The target was a copper chaperone from Cyanobacteriota, or one domain of it: MSLKINVPTLADSKEAQKLTDAIATVDPTAKVEVDIESKTVTIDSSDSGKPVASEESIKQAISATGHSIKE

The starting binder was an antibody Fv: VH: EVQLVESGGGLVQPGGSLRLSCAASGFTFSENIMHWVRQAPGKGLEWVGWIFALLGFTDYADSVKGRFTISADTSKNTAYLQMNSLRAEDTAVYYCARNYNNGLYWGQGTLVTVSS VL: DIQMTQSPSSLSASVGDRVTITCRASQDIYDLLAWYQQKPGKAPKLLIYSASNLASGVPSRFSGSGSGTDFTLTISSLQPEDFATYYCQQLLSMRTTFGQGTKVEIK

Every structure and every effect on binding described here was computed rather than measured. Residues are numbered sequentially along each chain, not by an antibody scheme.

The site had a helical face and an adjoining patch of loops. On the helices, heavy-chain I33, W50, F52 and F57 gathered around target A64, while heavy-chain L54 and L55 covered target V26. Heavy-chain I33 and N99 formed hydrogen bonds to target Q60, and heavy-chain Y100 lay against target E56. At the loops, light-chain Y30 met target P8 and K70, and light-chain L92 made a backbone hydrogen bond to target S68. Each variant was built from, and compared with, the best design so far, called the parent.

The prediction for heavy-chain L54N+L55A was essentially unchanged binding. The leucines had together covered target T25, V26 and A61. The new alanine only grazed that patch, but the asparagine formed a hydrogen bond to target S57, and heavy-chain N32 formed one to target E56. Heavy-chain F52 also traded target A64 for V26 and S57. The new contacts may have offset the lost nonpolar packing, and the parent was retained.

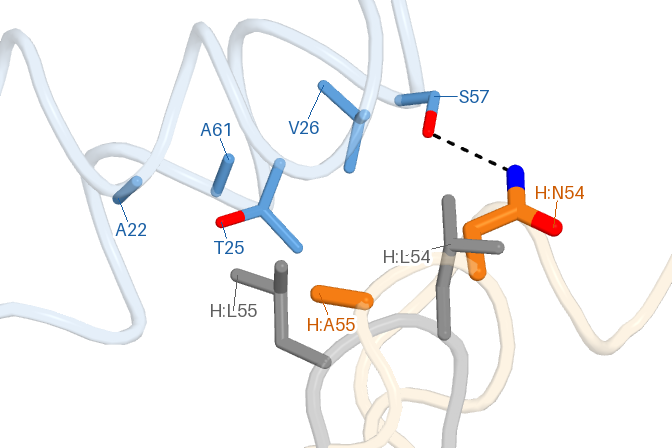
Heavy-chain L54N+L55A near target T25, V26, S57 and A61, with old side chains gray, new ones orange and target residues blue. Here and below, any dashes link polar atoms that lie close in one sampled model; some don't hold up in repeat predictions, and the text doesn't count them.

Heavy-chain F57W + light-chain Y30L was expected to raise affinity for the target. The larger tryptophan ring reached target T65 as well as A64, while the leucine kept the tyrosine's contact with target P8 and gave up K70. Heavy-chain N32 gained a hydrogen bond to target E56. Neither edit could be credited separately, and both passed into the new parent.

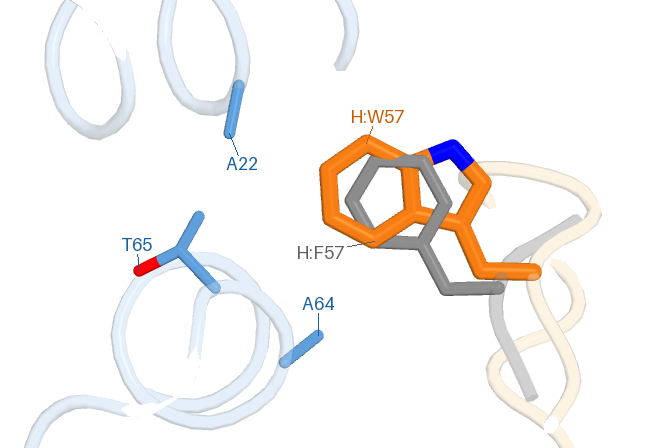
Heavy-chain F57W beside target A22, A64 and T65.

For the heavy-chain Y100Q + light-chain D31Q variant, the modelled interface bound worse. The tyrosine had rested against target E56, and the aspartate had formed a salt bridge with target K70. Both glutamines made only glancing contact. Losing a broad ring, a charge pair or both probably outweighed a new contact between heavy-chain F52 and target V26. The edits were dropped.

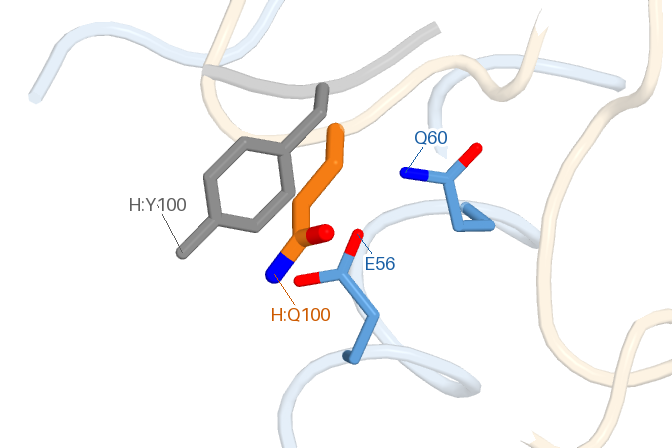
Heavy-chain Y100Q beside target E56 and Q60.

Once heavy-chain N32Y + light-chain L30E was made, the predicted interaction stayed about as strong as in the parent. The tyrosine replaced a hydrogen bond to target E56 with packing and still lay against Q60. The glutamate lost the leucine's contact with target P8, whose nonpolar ring offers little to a carboxylate. The edits could have been individually neutral or could have cancelled, and the parent stood.

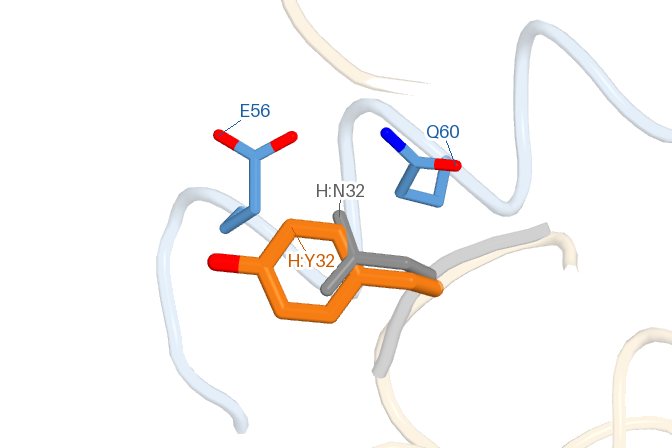
Heavy-chain N32Y beside target E56 and Q60.

Heavy-chain N102S + light-chain D31S made no appreciable difference to computed binding and was not kept. The asparagine had only brushed target I69, and neither serine held a steady contact. The salt bridge to target K70 thus seemed dispensable, as exposed charge pairs often are because water competes for them. By inference, heavy-chain Y100Q was the likelier cause of the earlier decline.

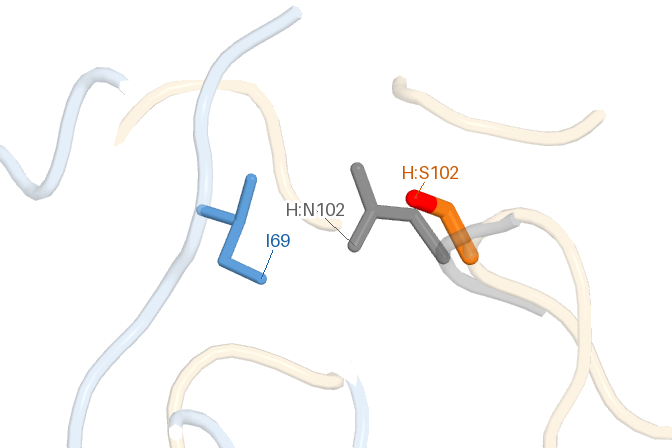
Heavy-chain N102S near target I69.

For light-chain L30F+L91M, the predicted result was poorer binding. Phenylalanine met target P8 just as leucine had, while methionine lost a marginal contact with target S68. Elsewhere, light-chain L92 settled against target S68, and heavy-chain E31 lost a hydrogen bond to target S54. These small shifts did not clearly explain the result, and the parent was retained.

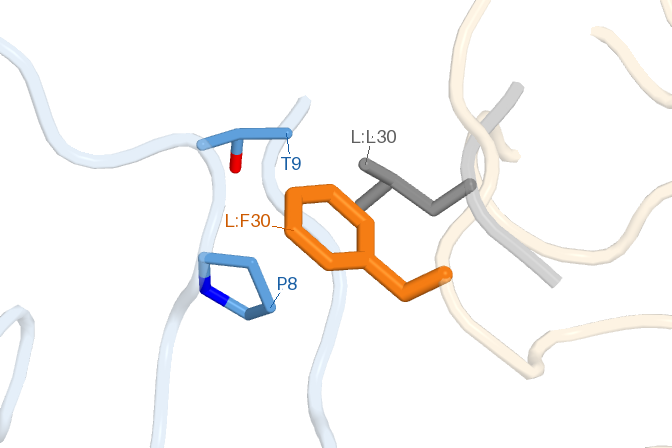
Light-chain L30F beside target P8 and T9.

Heavy-chain I33T was expected to lower affinity sharply. Isoleucine had made a backbone hydrogen bond to target Q60 and fitted against S63 and A64. With threonine, the complex could not be modelled reliably, so no new contacts could be read. Threonine is similarly branched but smaller and polar, which suggested that this central position needed nonpolar bulk. The isoleucine stayed.

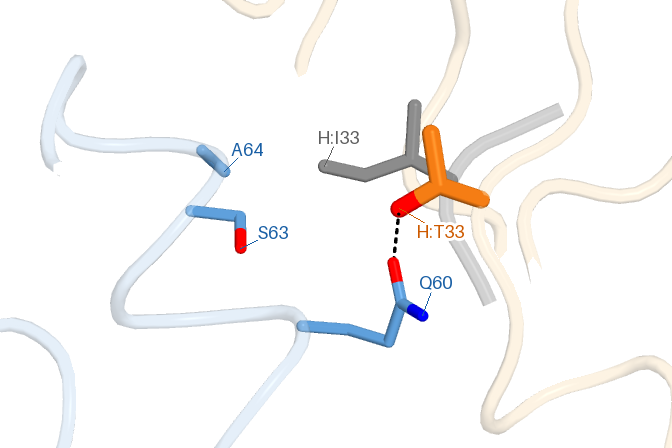
Heavy-chain I33T with target Q60, S63 and A64.

In the heavy-chain F52L+W57E variant, the interface was computed to bind less well. Phenylalanine had spanned target Q60, A61 and A64, whereas leucine reached only Q60, and glutamate lost the tryptophan's hold on target A64 and T65. Light-chain L92 picked up target T9. Alanines leave a shallow nonpolar surface on a helix, and withdrawing two rings from it plausibly caused the decline. Neither edit was kept.

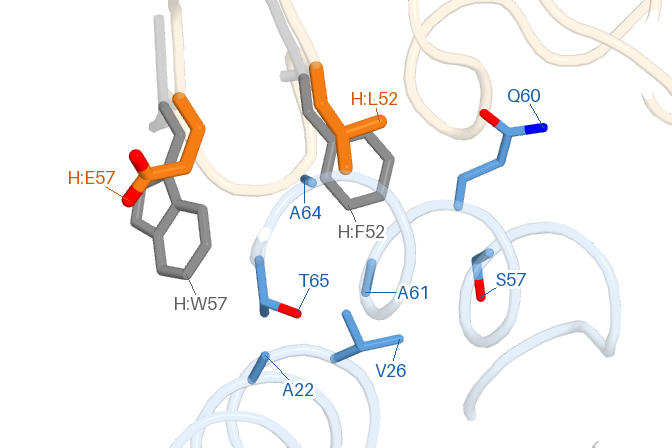
Heavy-chain F52L+W57E facing target Q60, A61, A64 and T65.

With heavy-chain W57V alone, the predicted strength of the interaction was preserved. Valine only skimmed target A64 and no longer reached T65, so the tryptophan's wider coverage apparently counted for little. This cautioned against crediting heavy-chain F57W for the earlier gain. It also suggested that the preceding variant had suffered from losing heavy-chain F52 or from the added charge. The parent kept its tryptophan.

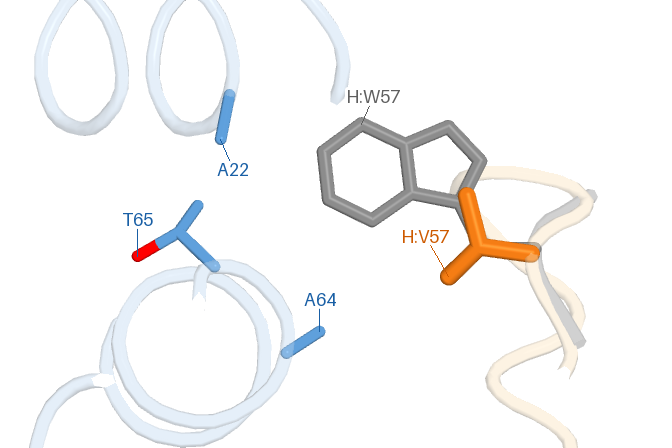
Heavy-chain W57V beside target A22, A64 and T65.

Light-chain L32F made the antibody bind better in the model. Leucine had scarcely reached target S68 and I69, but phenylalanine lay against P8, S68, I69 and K70. Heavy-chain N102 also gained a hydrogen bond to the backbone of target I69. The gain belonged to this single edit, probably because the flat ring filled space over the loops and helped seat the neighbouring heavy chain. This variant became the parent.

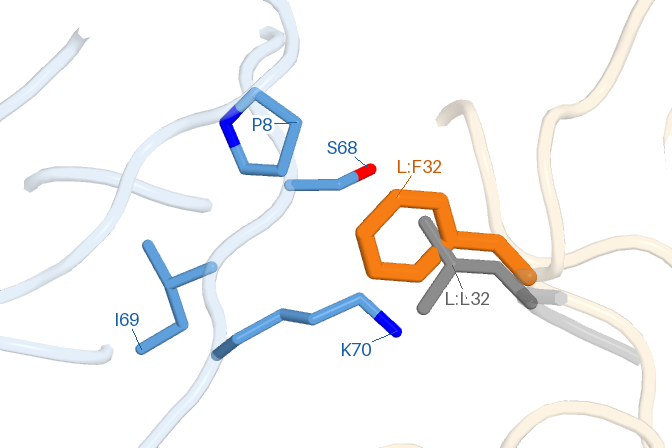
Light-chain L32F with target P8, S68, I69 and K70.

The computed outcome of heavy-chain N32Y+N99Y was improved binding. Heavy-chain Y32 packed against target E56 and Q60, giving up the asparagine's hydrogen bond to E56. Heavy-chain Y99 kept the backbone hydrogen bond to target Q60 but lost the side-chain one. Aromatic bulk may have been worth more here than those polar bonds, although the contacts did not fully explain the gain or apportion it. Both edits were carried forward.

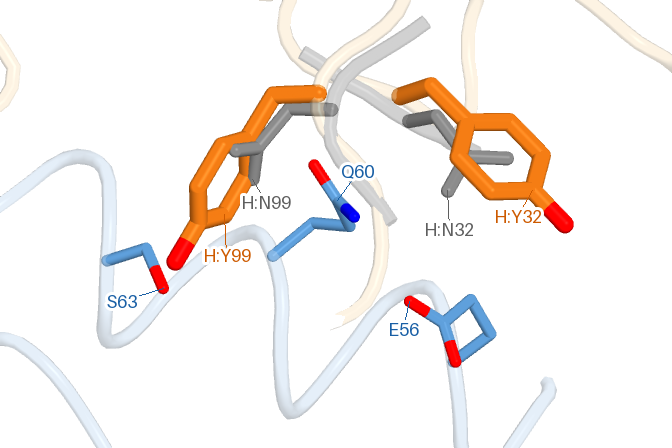
Heavy-chain N32Y+N99Y near target E56, Q60 and S63.

Heavy-chain Y32N+L54G was expected to reduce affinity. The restored asparagine hardly touched target E56 and Q60, and glycine lost the leucine's contact with target V26. The disturbance spread, as heavy-chain L55 left target V26 and A61 and heavy-chain F52 left target A64. New contacts with target T25, Q60 and G66 apparently did not make up for looser packing on the helices, and the parent stood.

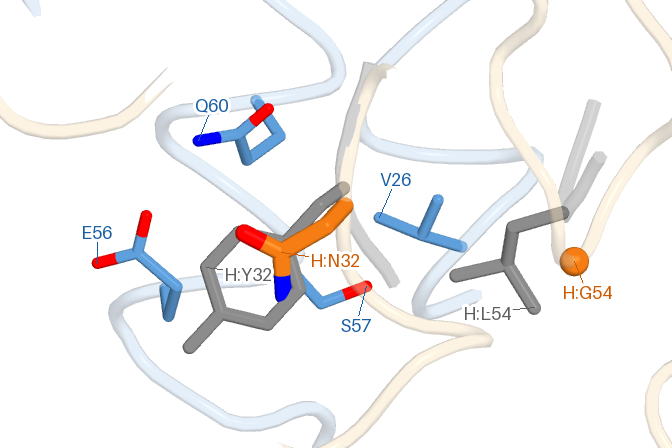
Heavy-chain Y32N+L54G near target V26, E56, S57 and Q60.

For the light-chain M94L variant, the modelled interface bound about as well as before. Methionine had brushed target S63, whereas leucine rested against A64. That alanine was already surrounded by heavy-chain residues, so another nonpolar neighbour may have had little left to bury. The edit was not adopted.

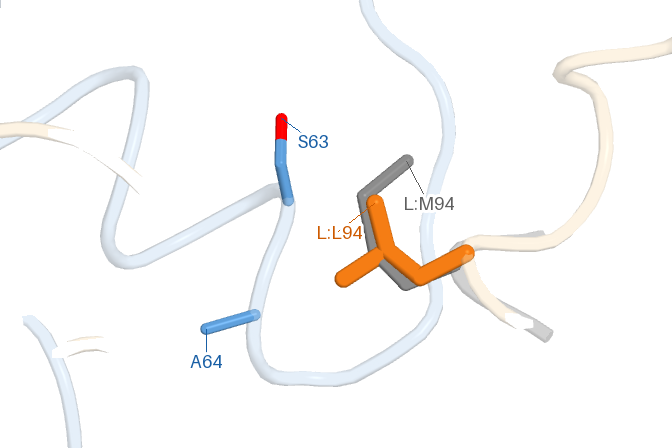
Light-chain M94L beside target S63 and A64.

Once heavy-chain W50I + light-chain F32Y was introduced, the predicted interaction was severely undermined. Isoleucine lost the tryptophan's contact with target A64, and tyrosine kept the phenylalanine's loop contacts except for target K70. Heavy-chain L55 and W57 also slipped off target V26 and T65, respectively. A gap at the centre, a poorly accommodated hydroxyl or both could have been responsible. The variant was discarded.

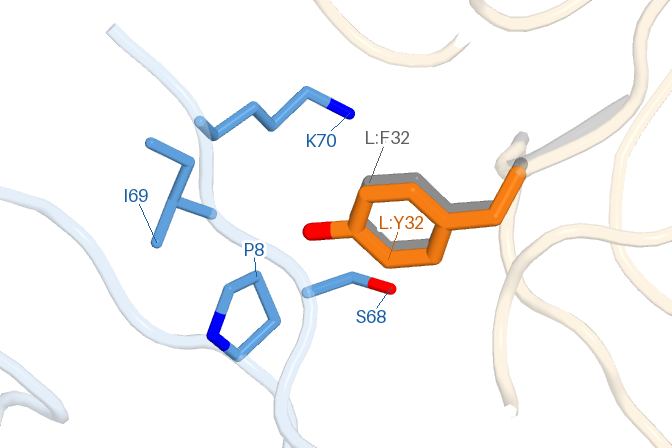
Light-chain F32Y with target P8, S68, I69 and K70.

Heavy-chain W50I+Y99S made predicted binding far worse and was set aside. In the parent, the tryptophan had covered target A64 and the tyrosine had made a backbone hydrogen bond to target Q60, but the variant gave no trustworthy bound arrangement. Two large losses now shared heavy-chain W50I, which implicated the missing tryptophan, although that edit was not tested alone.

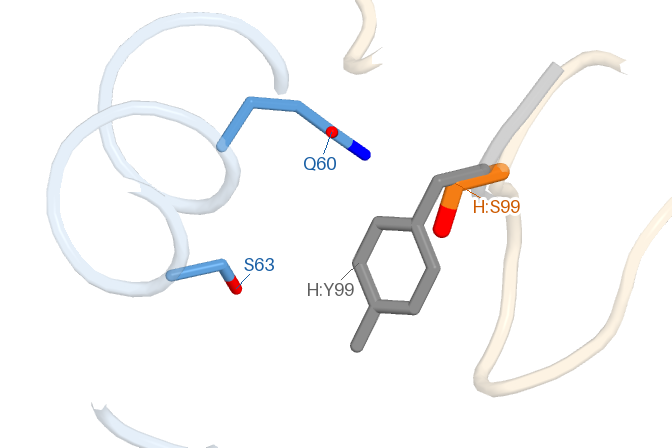
Heavy-chain Y99S with target Q60 and S63.

The prediction for heavy-chain E31D + light-chain N53T was that binding was unaffected. Aspartate kept the glutamate's charge and its contact with target S57, so the shorter reach seemed sufficient. Light-chain position 53 had no steady contact with the target before or after. The parent remained in place.

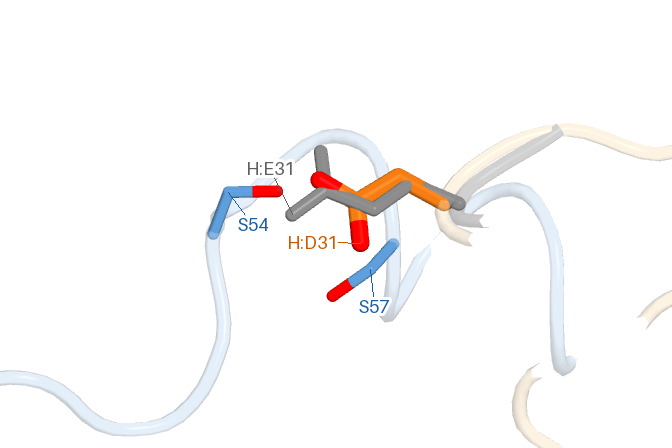
Heavy-chain E31D beside target S54 and S57.

Heavy-chain Y99Q+N102V was expected to lower affinity greatly. Glutamine preserved the backbone hydrogen bond to target Q60 but lacked the ring, and valine, having no polar side-chain group, lost the hydrogen bond to the backbone of target I69. Serine had been tolerated at heavy-chain position 102, but in a parent that lacked this bond. Either edit could have driven the loss, and neither was kept.

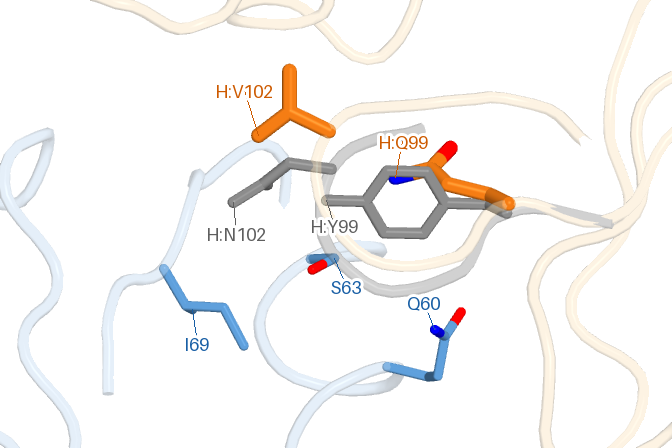
Heavy-chain Y99Q+N102V near target Q60, S63 and I69.

The best design carried heavy-chain N32Y+F57W+N99Y and light-chain Y30L+L32F. It was predicted to bind far better than the starting antibody, through a confidently modelled interface.

Its sequence was: VH: EVQLVESGGGLVQPGGSLRLSCAASGFTFSEYIMHWVRQAPGKGLEWVGWIFALLGWTDYADSVKGRFTISADTSKNTAYLQMNSLRAEDTAVYYCARYYNNGLYWGQGTLVTVSS VL: DIQMTQSPSSLSASVGDRVTITCRASQDILDFLAWYQQKPGKAPKLLIYSASNLASGVPSRFSGSGSGTDFTLTISSLQPEDFATYYCQQLLSMRTTFGQGTKVEIK

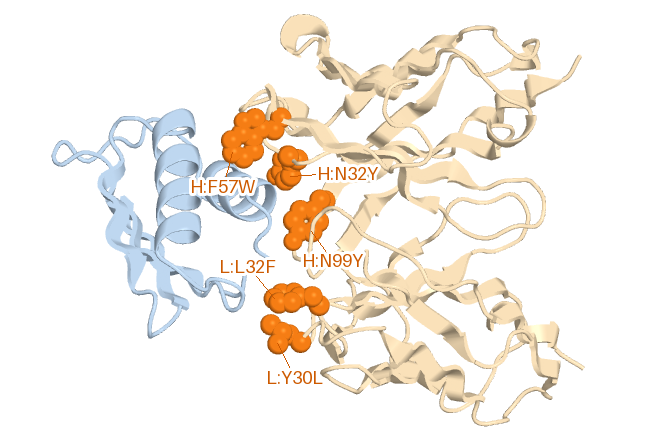
The whole final complex, with the target pale blue, the binder pale orange and the side chains that differ from the start shown as orange spheres.

Against this target, the predictions favored broad nonpolar cover of the helical face, together with backbone hydrogen bonds to target Q60, S68 and I69. The clearest evidence, from single edits, was for isoleucine at heavy-chain position 33, against target S63 and A64, and phenylalanine at light-chain position 32, across the loops. Paired edits gave less direct support to aromatic heavy-chain W50 and F52 around target A64, to heavy-chain Y32, Y99 and Y100 near target E56 and Q60, and to the amide of heavy-chain N102 at target I69.

There appeared to be more freedom at heavy-chain positions 31 and 57 and light-chain positions 31, 53 and 94, and heavy-chain L54 and L55 could be exchanged when new polar contacts formed. The predictions disfavored a smaller, polar residue at heavy-chain position 33, and combinations that replaced the central aromatic rings with smaller side chains, whether aliphatic or polar.